Editing a nanobody against ribosomal-protein-alanine N-acetyltransferase

The target was ribosomal-protein-alanine N-acetyltransferase from Candidatus Thermoplasmatota.

Target sequence: MEARIRDMVLEDLPWVVATAHRTLSERYRPSLFTDILARWPRGCLIAEASGRRVGFLMGALYGSEARVLMVAVVEEFRRRGIGTALMEEFERRAKESGAQRITLEVRTSNDGAIRLYRRLGYRVVGTLISYYADGSDAFLMEKVLEH

Starting nanobody, numbered sequentially along the chain: QVQLQESGGGLVQAGGSLRLSCAASGNISRIYSMGWYRQAPGKERELVASITSYGSTNYADSVKGRFTISRDNAKNTVYLQMNSLKPEDTAVYYCAAFVYQRSGYRSPGIPLEEYWGQGTQVTVSS

Co-folded model of the target and the binder:
């Protein structure tokens, strides 16, 4: 199965908001999504497979540092490399925009995601105490981008 | 919530050195990174150098080898040591801080808050 990664557009946002609500451990206001997309459209991605949207990634750029804010894959399409494809395209977009590194936060208990990010070249650079709403800690992970 | 106080700008001859300082105060425990940006007349603001709370640094290609960013954690101050200055370095230099949002909670997936200093002029004469 092949997934196509494309730019997120404004018309995708109702689907993105609904999908984030179903798949992520945190709740977000819809206006957050319009703000993220407007700030850096190139850093916001949709994954499509089998004629439908199956995943998304939203990022932000702060000078030469890019951040993954949210990434989600629809449950029935997980474990098919879609998350990896989203992350790899984001890295290409971040390099294109002059970023020298990418950072993200992940629950310290999420061993599977941590292993995936390590395979993609991310390393733990810090711990954020009580980062999530339920009081859980996060690792701050970083990948340095080659030029 | 975060206040930035810049100092150290001025007039210097080409080949000279200056050191900029940016002291952060207020709700500083949530700072993710601090850095220096510059804007010459008629040009876009550009990154000069940045440093994260965990010590990673970034530099614009135009300043690598000449400028060094550092941080004094005890004073919550970042420094930009500018050596071998060129007329092309003439600009207003702005300190910036990027901060995790929300007092009392961290909010994953939310963009960082941006705080900017008022700027300090650096003028390099030939």

Every structure and binding outcome here came from prediction, and none was measured.

The first variant combined Y54F, Y105E and S107L. In the binder's CDR2, Y54 had packed against target V125, L140 and E142 and hydrogen-bonded to E142. In CDR3, Y105 had no steady contact and S107 only grazed target Y131. After these edits, the binder was predicted to bind more loosely, so the starting design remained the baseline. F54 shifted toward target G126 and L128, L107 met target Y28, and the binder's E105 found no lasting partner. Losing the hydroxyl bond to E142 may have hurt, though no edit was tested alone.

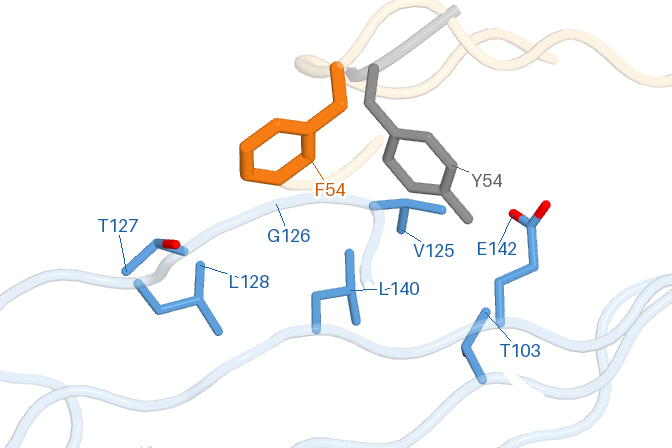
Y54F near target V125, L128, L140 and E142, with the old side chain gray, the new one orange and target residues blue. The close-ups each come from a single predicted structure, whose polar contacts are dashed; the text counts only contacts that most of the models share.

Next came Y100F in CDR3, where the tyrosine had hydrogen-bonded to target E105 and rested against E105, L128 and Y131. In simulations, this variant was predicted to bind about as favorably as the baseline and was not kept. F100 retained the packing and added target L140, suggesting that the hydroxyl was dispensable.

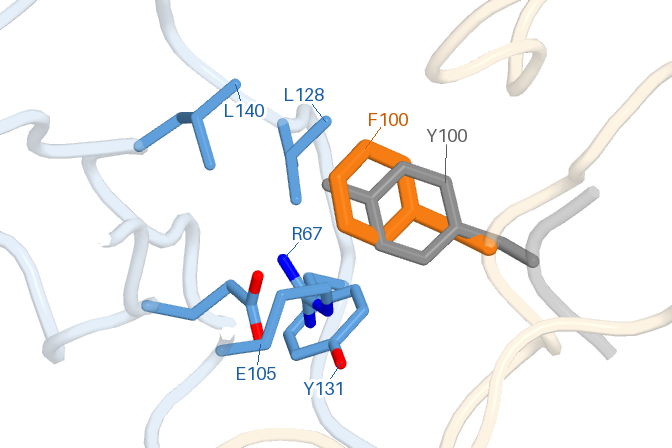
Y100F with target E105, L128, Y131 and L140.

Let's talk about S56I, T57P and Y59N, all in CDR2. S56 had hydrogen-bonded to target E142, while T57 and Y59 made backbone bonds to target R101 and Q100. The trio hurt predicted binding badly and was dropped. No reliable pose emerged. Proline lacks a backbone NH and could have disturbed this stretch, but any of the edits might have been responsible.

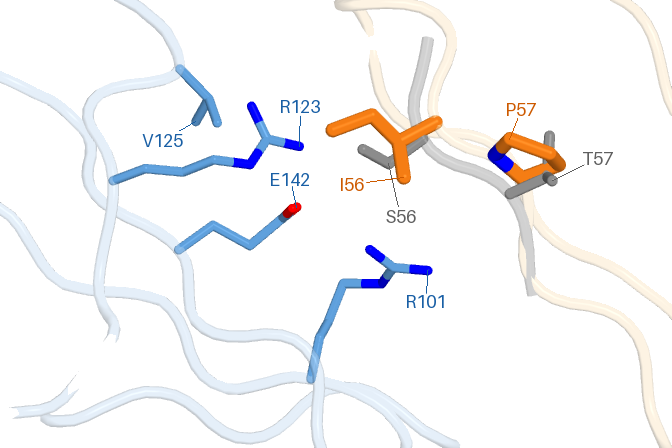
S56I and T57P laid onto the earlier design's pose, near target R101, V125 and E142.

R106K changed a CDR3 arginine that had leaned on target Y131. When it was applied, binding was expected to strengthen, and this variant became the baseline. K106 merely brushed target E26 and A133, so the contacts did not explain the gain.

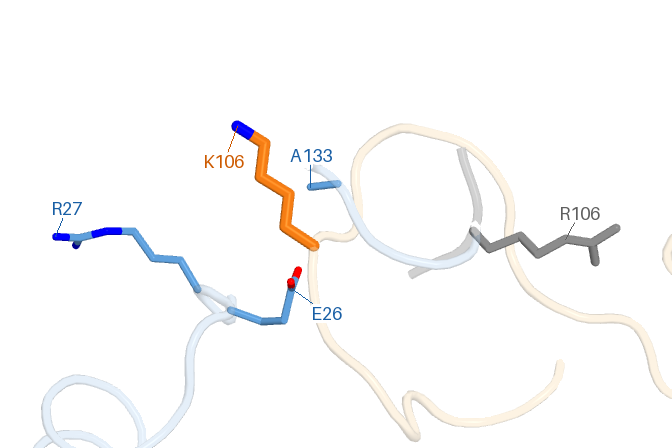
R106K near target E26, R27 and A133, with the old binder laid onto the new pose.

Y100G removed the side chain that had bonded to target E105 and packed against L128 and Y131. After this edit, the binder was predicted to bind far more loosely, and the baseline stood. The complex had no dependable pose. Since phenylalanine had been tolerated, the ring probably mattered, either for packing or for holding CDR3 in shape.

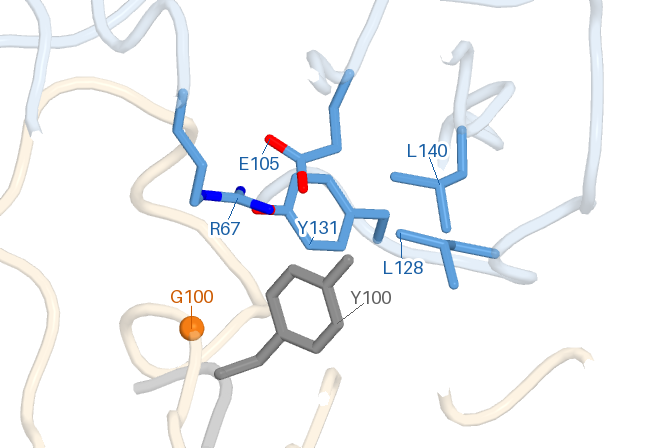
Y100G with target E105, L128 and Y131.

Y32N altered CDR1, where the tyrosine had hydrogen-bonded to target E65 and T103 and packed against both and L140. In simulations, the variant was predicted to bind less favorably than the baseline and was set aside. N32 held only the bond to E65, presumably being too small to cover the same surface.

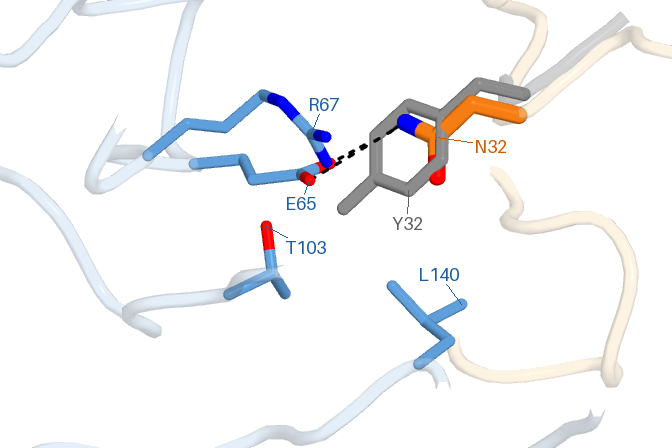
Y32N with target E65, R67, T103 and L140.

Now consider S50Q and N58D in CDR2, together with F98Y in CDR3. S50 had no steady partner, N58 had bonded to target E65 and R101, and F98 had rested on target Y62. The combination helped predicted binding greatly and became the baseline. Q50 hydrogen-bonded to target S64 and the backbone of Y62. D58 bonded to S64 and formed a salt bridge with R101, while Y98 stayed on Y62 and bonded to the backbone of target G63. Each edit added polar contacts around one target loop, which plausibly anchored it, though their shares could not be separated.

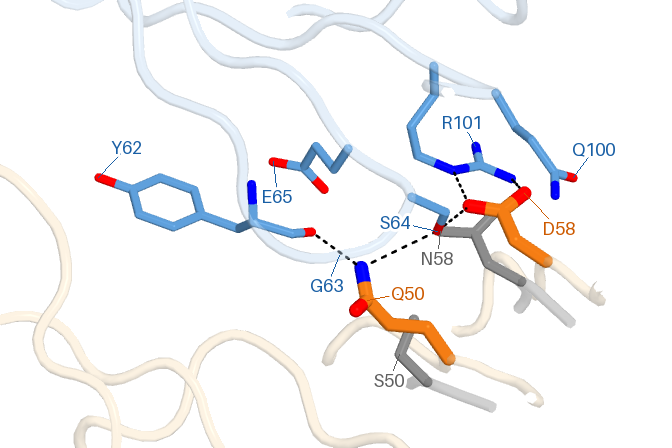
N58D and S50Q with target Y62, G63, S64, E65, Q100 and R101.

K106D reversed the charge of a residue that, in this baseline, packed on target Y131 and shared a backbone bond with it. When it was applied, binding was expected to weaken, so the lysine stayed. D106 only skimmed target E26, R27 and A133. An acid may have been unwelcome beside E26.

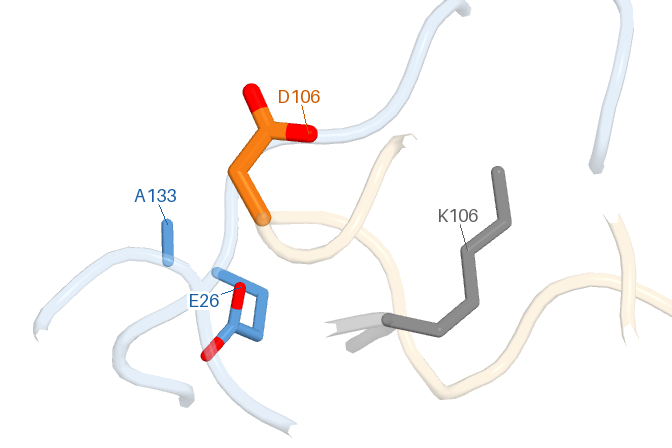
K106D near target E26 and A133, with the old binder laid onto the new pose.

S56R, T57N and D58K returned to CDR2, where S56 had bonded to target E142, T57 to R101 through the backbone, and D58 to S64 and R101. After these edits, the binder was predicted to bind much more loosely, and they were discarded. R56 gained a salt bridge with E142, but N57 lost steady contact and K58 kept only its packing on target Q100. The binder's Q50 and Y59 also lost bonds. Trading an acid for a base next to R101 was a likely cause, although it was not isolated.

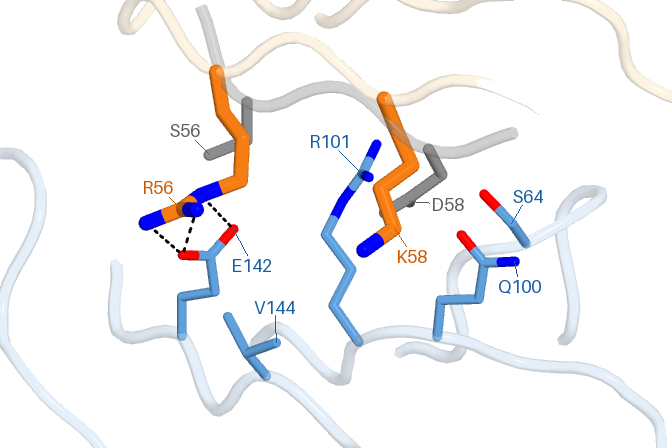
D58K and S56R with target S64, Q100, R101 and E142.

T52N changed a CDR2 threonine that had scarcely reached target E65. In simulations, this variant was predicted to bind more favorably and became the baseline. N52 hydrogen-bonded to E65, probably because its amide reached farther than the threonine hydroxyl. The gain came even though binder S56 lost its bond to target E142.

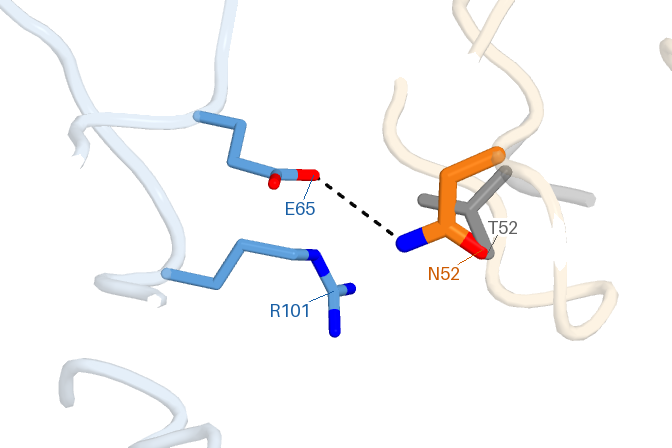
T52N with target E65 and R101.

Let's turn to G109I in CDR3, where glycine had sat lightly against target Y28, L32, I36, L69 and M70. The edit left predicted binding about unchanged and was not adopted. I109 packed against Y28, L32 and M70, but binder P108 lost its contacts with target E26 and Y28, so gains and losses may have cancelled.

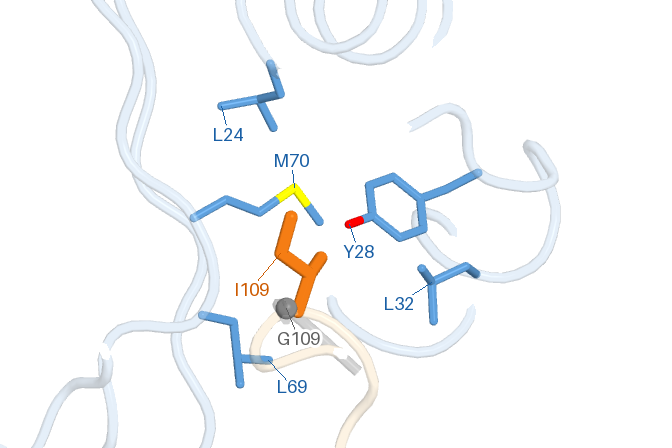
G109I with target Y28, L32, L69 and M70.

S107A removed the hydroxyl from a CDR3 serine that had only grazed target Y131. When it was applied, binding was expected to persist much as before, and the baseline held. A107 made only glancing contact with target E26 and Y131, so the hydroxyl apparently contributed little.

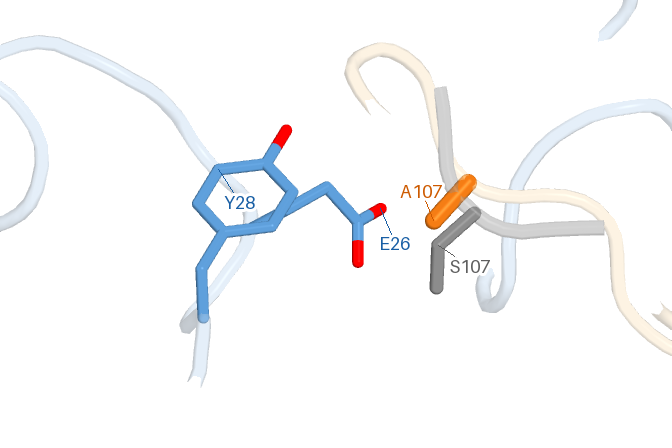
S107A with target E26 and Y28.

Q50S, N52T and Y98E came together. Q50 had bonded to target Y62 and S64, N52 had bonded to E65, and Y98 had packed on Y62. After these edits, the binder was predicted to bind far more loosely, and none was kept. No trustworthy pose was found. The starting design had managed with S50 and T52, which cast suspicion on replacing the ring at 98 with a charge, without proving it.

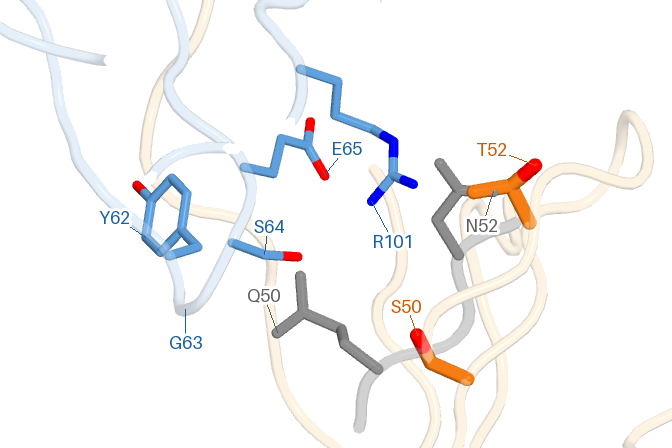
Q50S and N52T with target Y62, S64 and E65.

I110M changed a CDR3 residue lying against L32 in a target helix. In simulations, the variant was predicted to bind about as favorably as the baseline, which stayed in place. M110 touched the same leucine, suggesting that either hydrophobic side chain would serve.

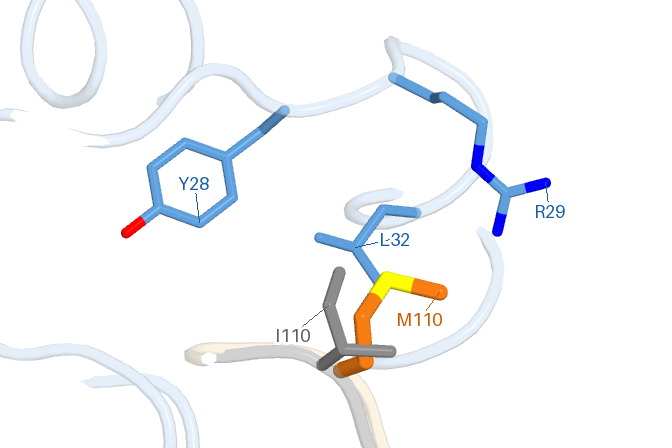
I110M with target Y28, R29 and L32.

Let's talk about Y98L, which replaced the ring resting on target Y62. It hurt predicted binding and was dropped. L98 still touched Y62, but binder Y32 lost its hold on target R67, and N52 lost its bond to E65. An aromatic ring here may have seated the binder so that those other contacts could form.

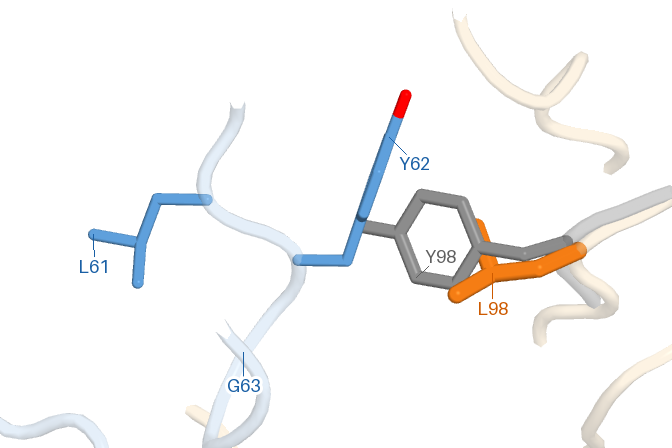
Y98L with target L61, Y62 and G63.

Q50S, Y98F and K106R restored three starting residues. Q50 had bonded to target Y62 and S64, Y98 had packed on Y62, and K106 now only brushed target S130 and Y131. When the edits were applied, binding was expected to weaken sharply, so the baseline remained. F98 stayed on Y62 and R106 engaged Y131, but S50 hardly reached S64, and the Y32 contacts with target R67 and the N52 bond to E65 vanished. Extra contact around Y131 apparently could not make up for those losses.

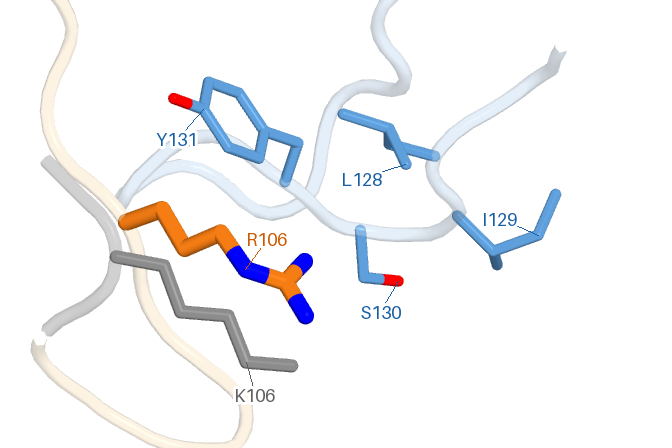
K106R with target L128, S130 and Y131.

Q50L, K106V and G109L introduced hydrophobic side chains. Q50 had held its two hydrogen bonds, while K106 lay lightly near target Y131 and G109 near the patch around target L32. After these edits, the binder was predicted to bind more loosely, and they were not retained. V106 packed on Y131 and L109 on target Y28, L32, F33, L69 and M70. However, L50 could not make glutamine's bonds, and binder P108 and P111 lost contacts. Either loss might have outweighed the added packing.

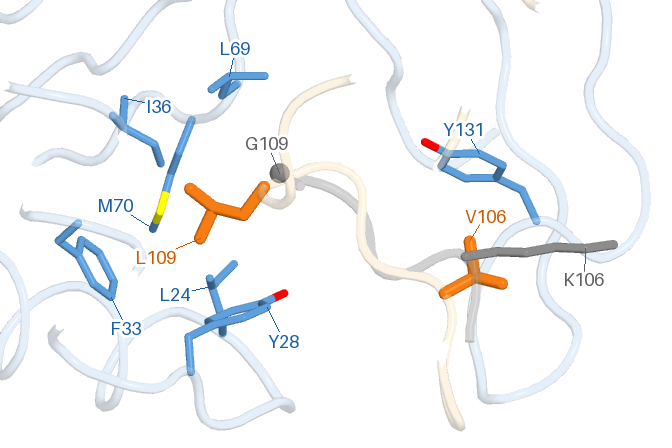
G109L and K106V with target Y28, F33, L69, M70 and Y131.

The best design overall carried S50Q, T52N, N58D, F98Y and R106K. It had a confidently modelled interface and was predicted to bind far better than the starting nanobody.

Final sequence: QVQLQESGGGLVQAGGSLRLSCAASGNISRIYSMGWYRQAPGKERELVAQINSYGSTDYADSVKGRFTISRDNAKNTVYLQMNSLKPEDTAVYYCAAYVYQRSGYKSPGIPLEEYWGQGTQVTVSS

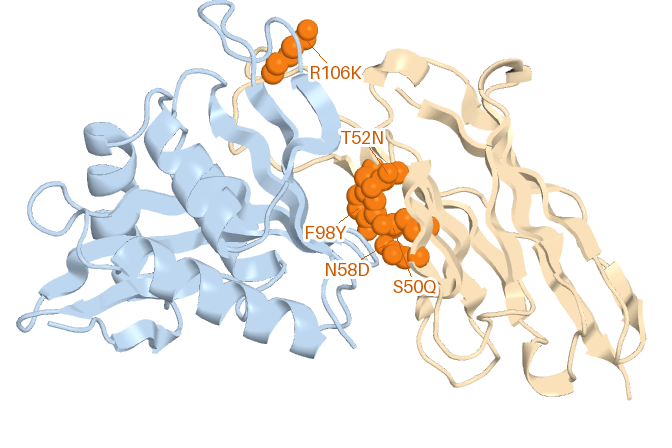
The whole final complex, with the target pale blue, the binder pale orange and the side chains that differ from the start as orange spheres.

So what did this target want? The predictions favored polar partners for its Y62 to E65 stretch and nearby R101: glutamine at binder position 50, asparagine at 52 and aspartate at 58. They also favored aromatic residues, with binder Y32 against target E65 and R67, Y54 against V125, L140 and E142, and Y98 against Y62. Tyrosine or phenylalanine served at binder position 100, although it made no steady contact in the final model, and lysine was preferred at 106 for unclear reasons.

In the modelled CDR3, P108 met target E26, Y28, Y131 and Y132, I110 and P111 covered the hydrophobic patch around target L32, and L112 held Y62. Alanine at 107, isoleucine at 109 and methionine at 110 were tolerated without benefit. The predictions argued against removing the rings at binder positions 32, 98 or 100 and against aspartate at 106. Less certainly, because these edits came in groups, they disfavored proline at 57, lysine at 58 and giving up the glutamine at 50.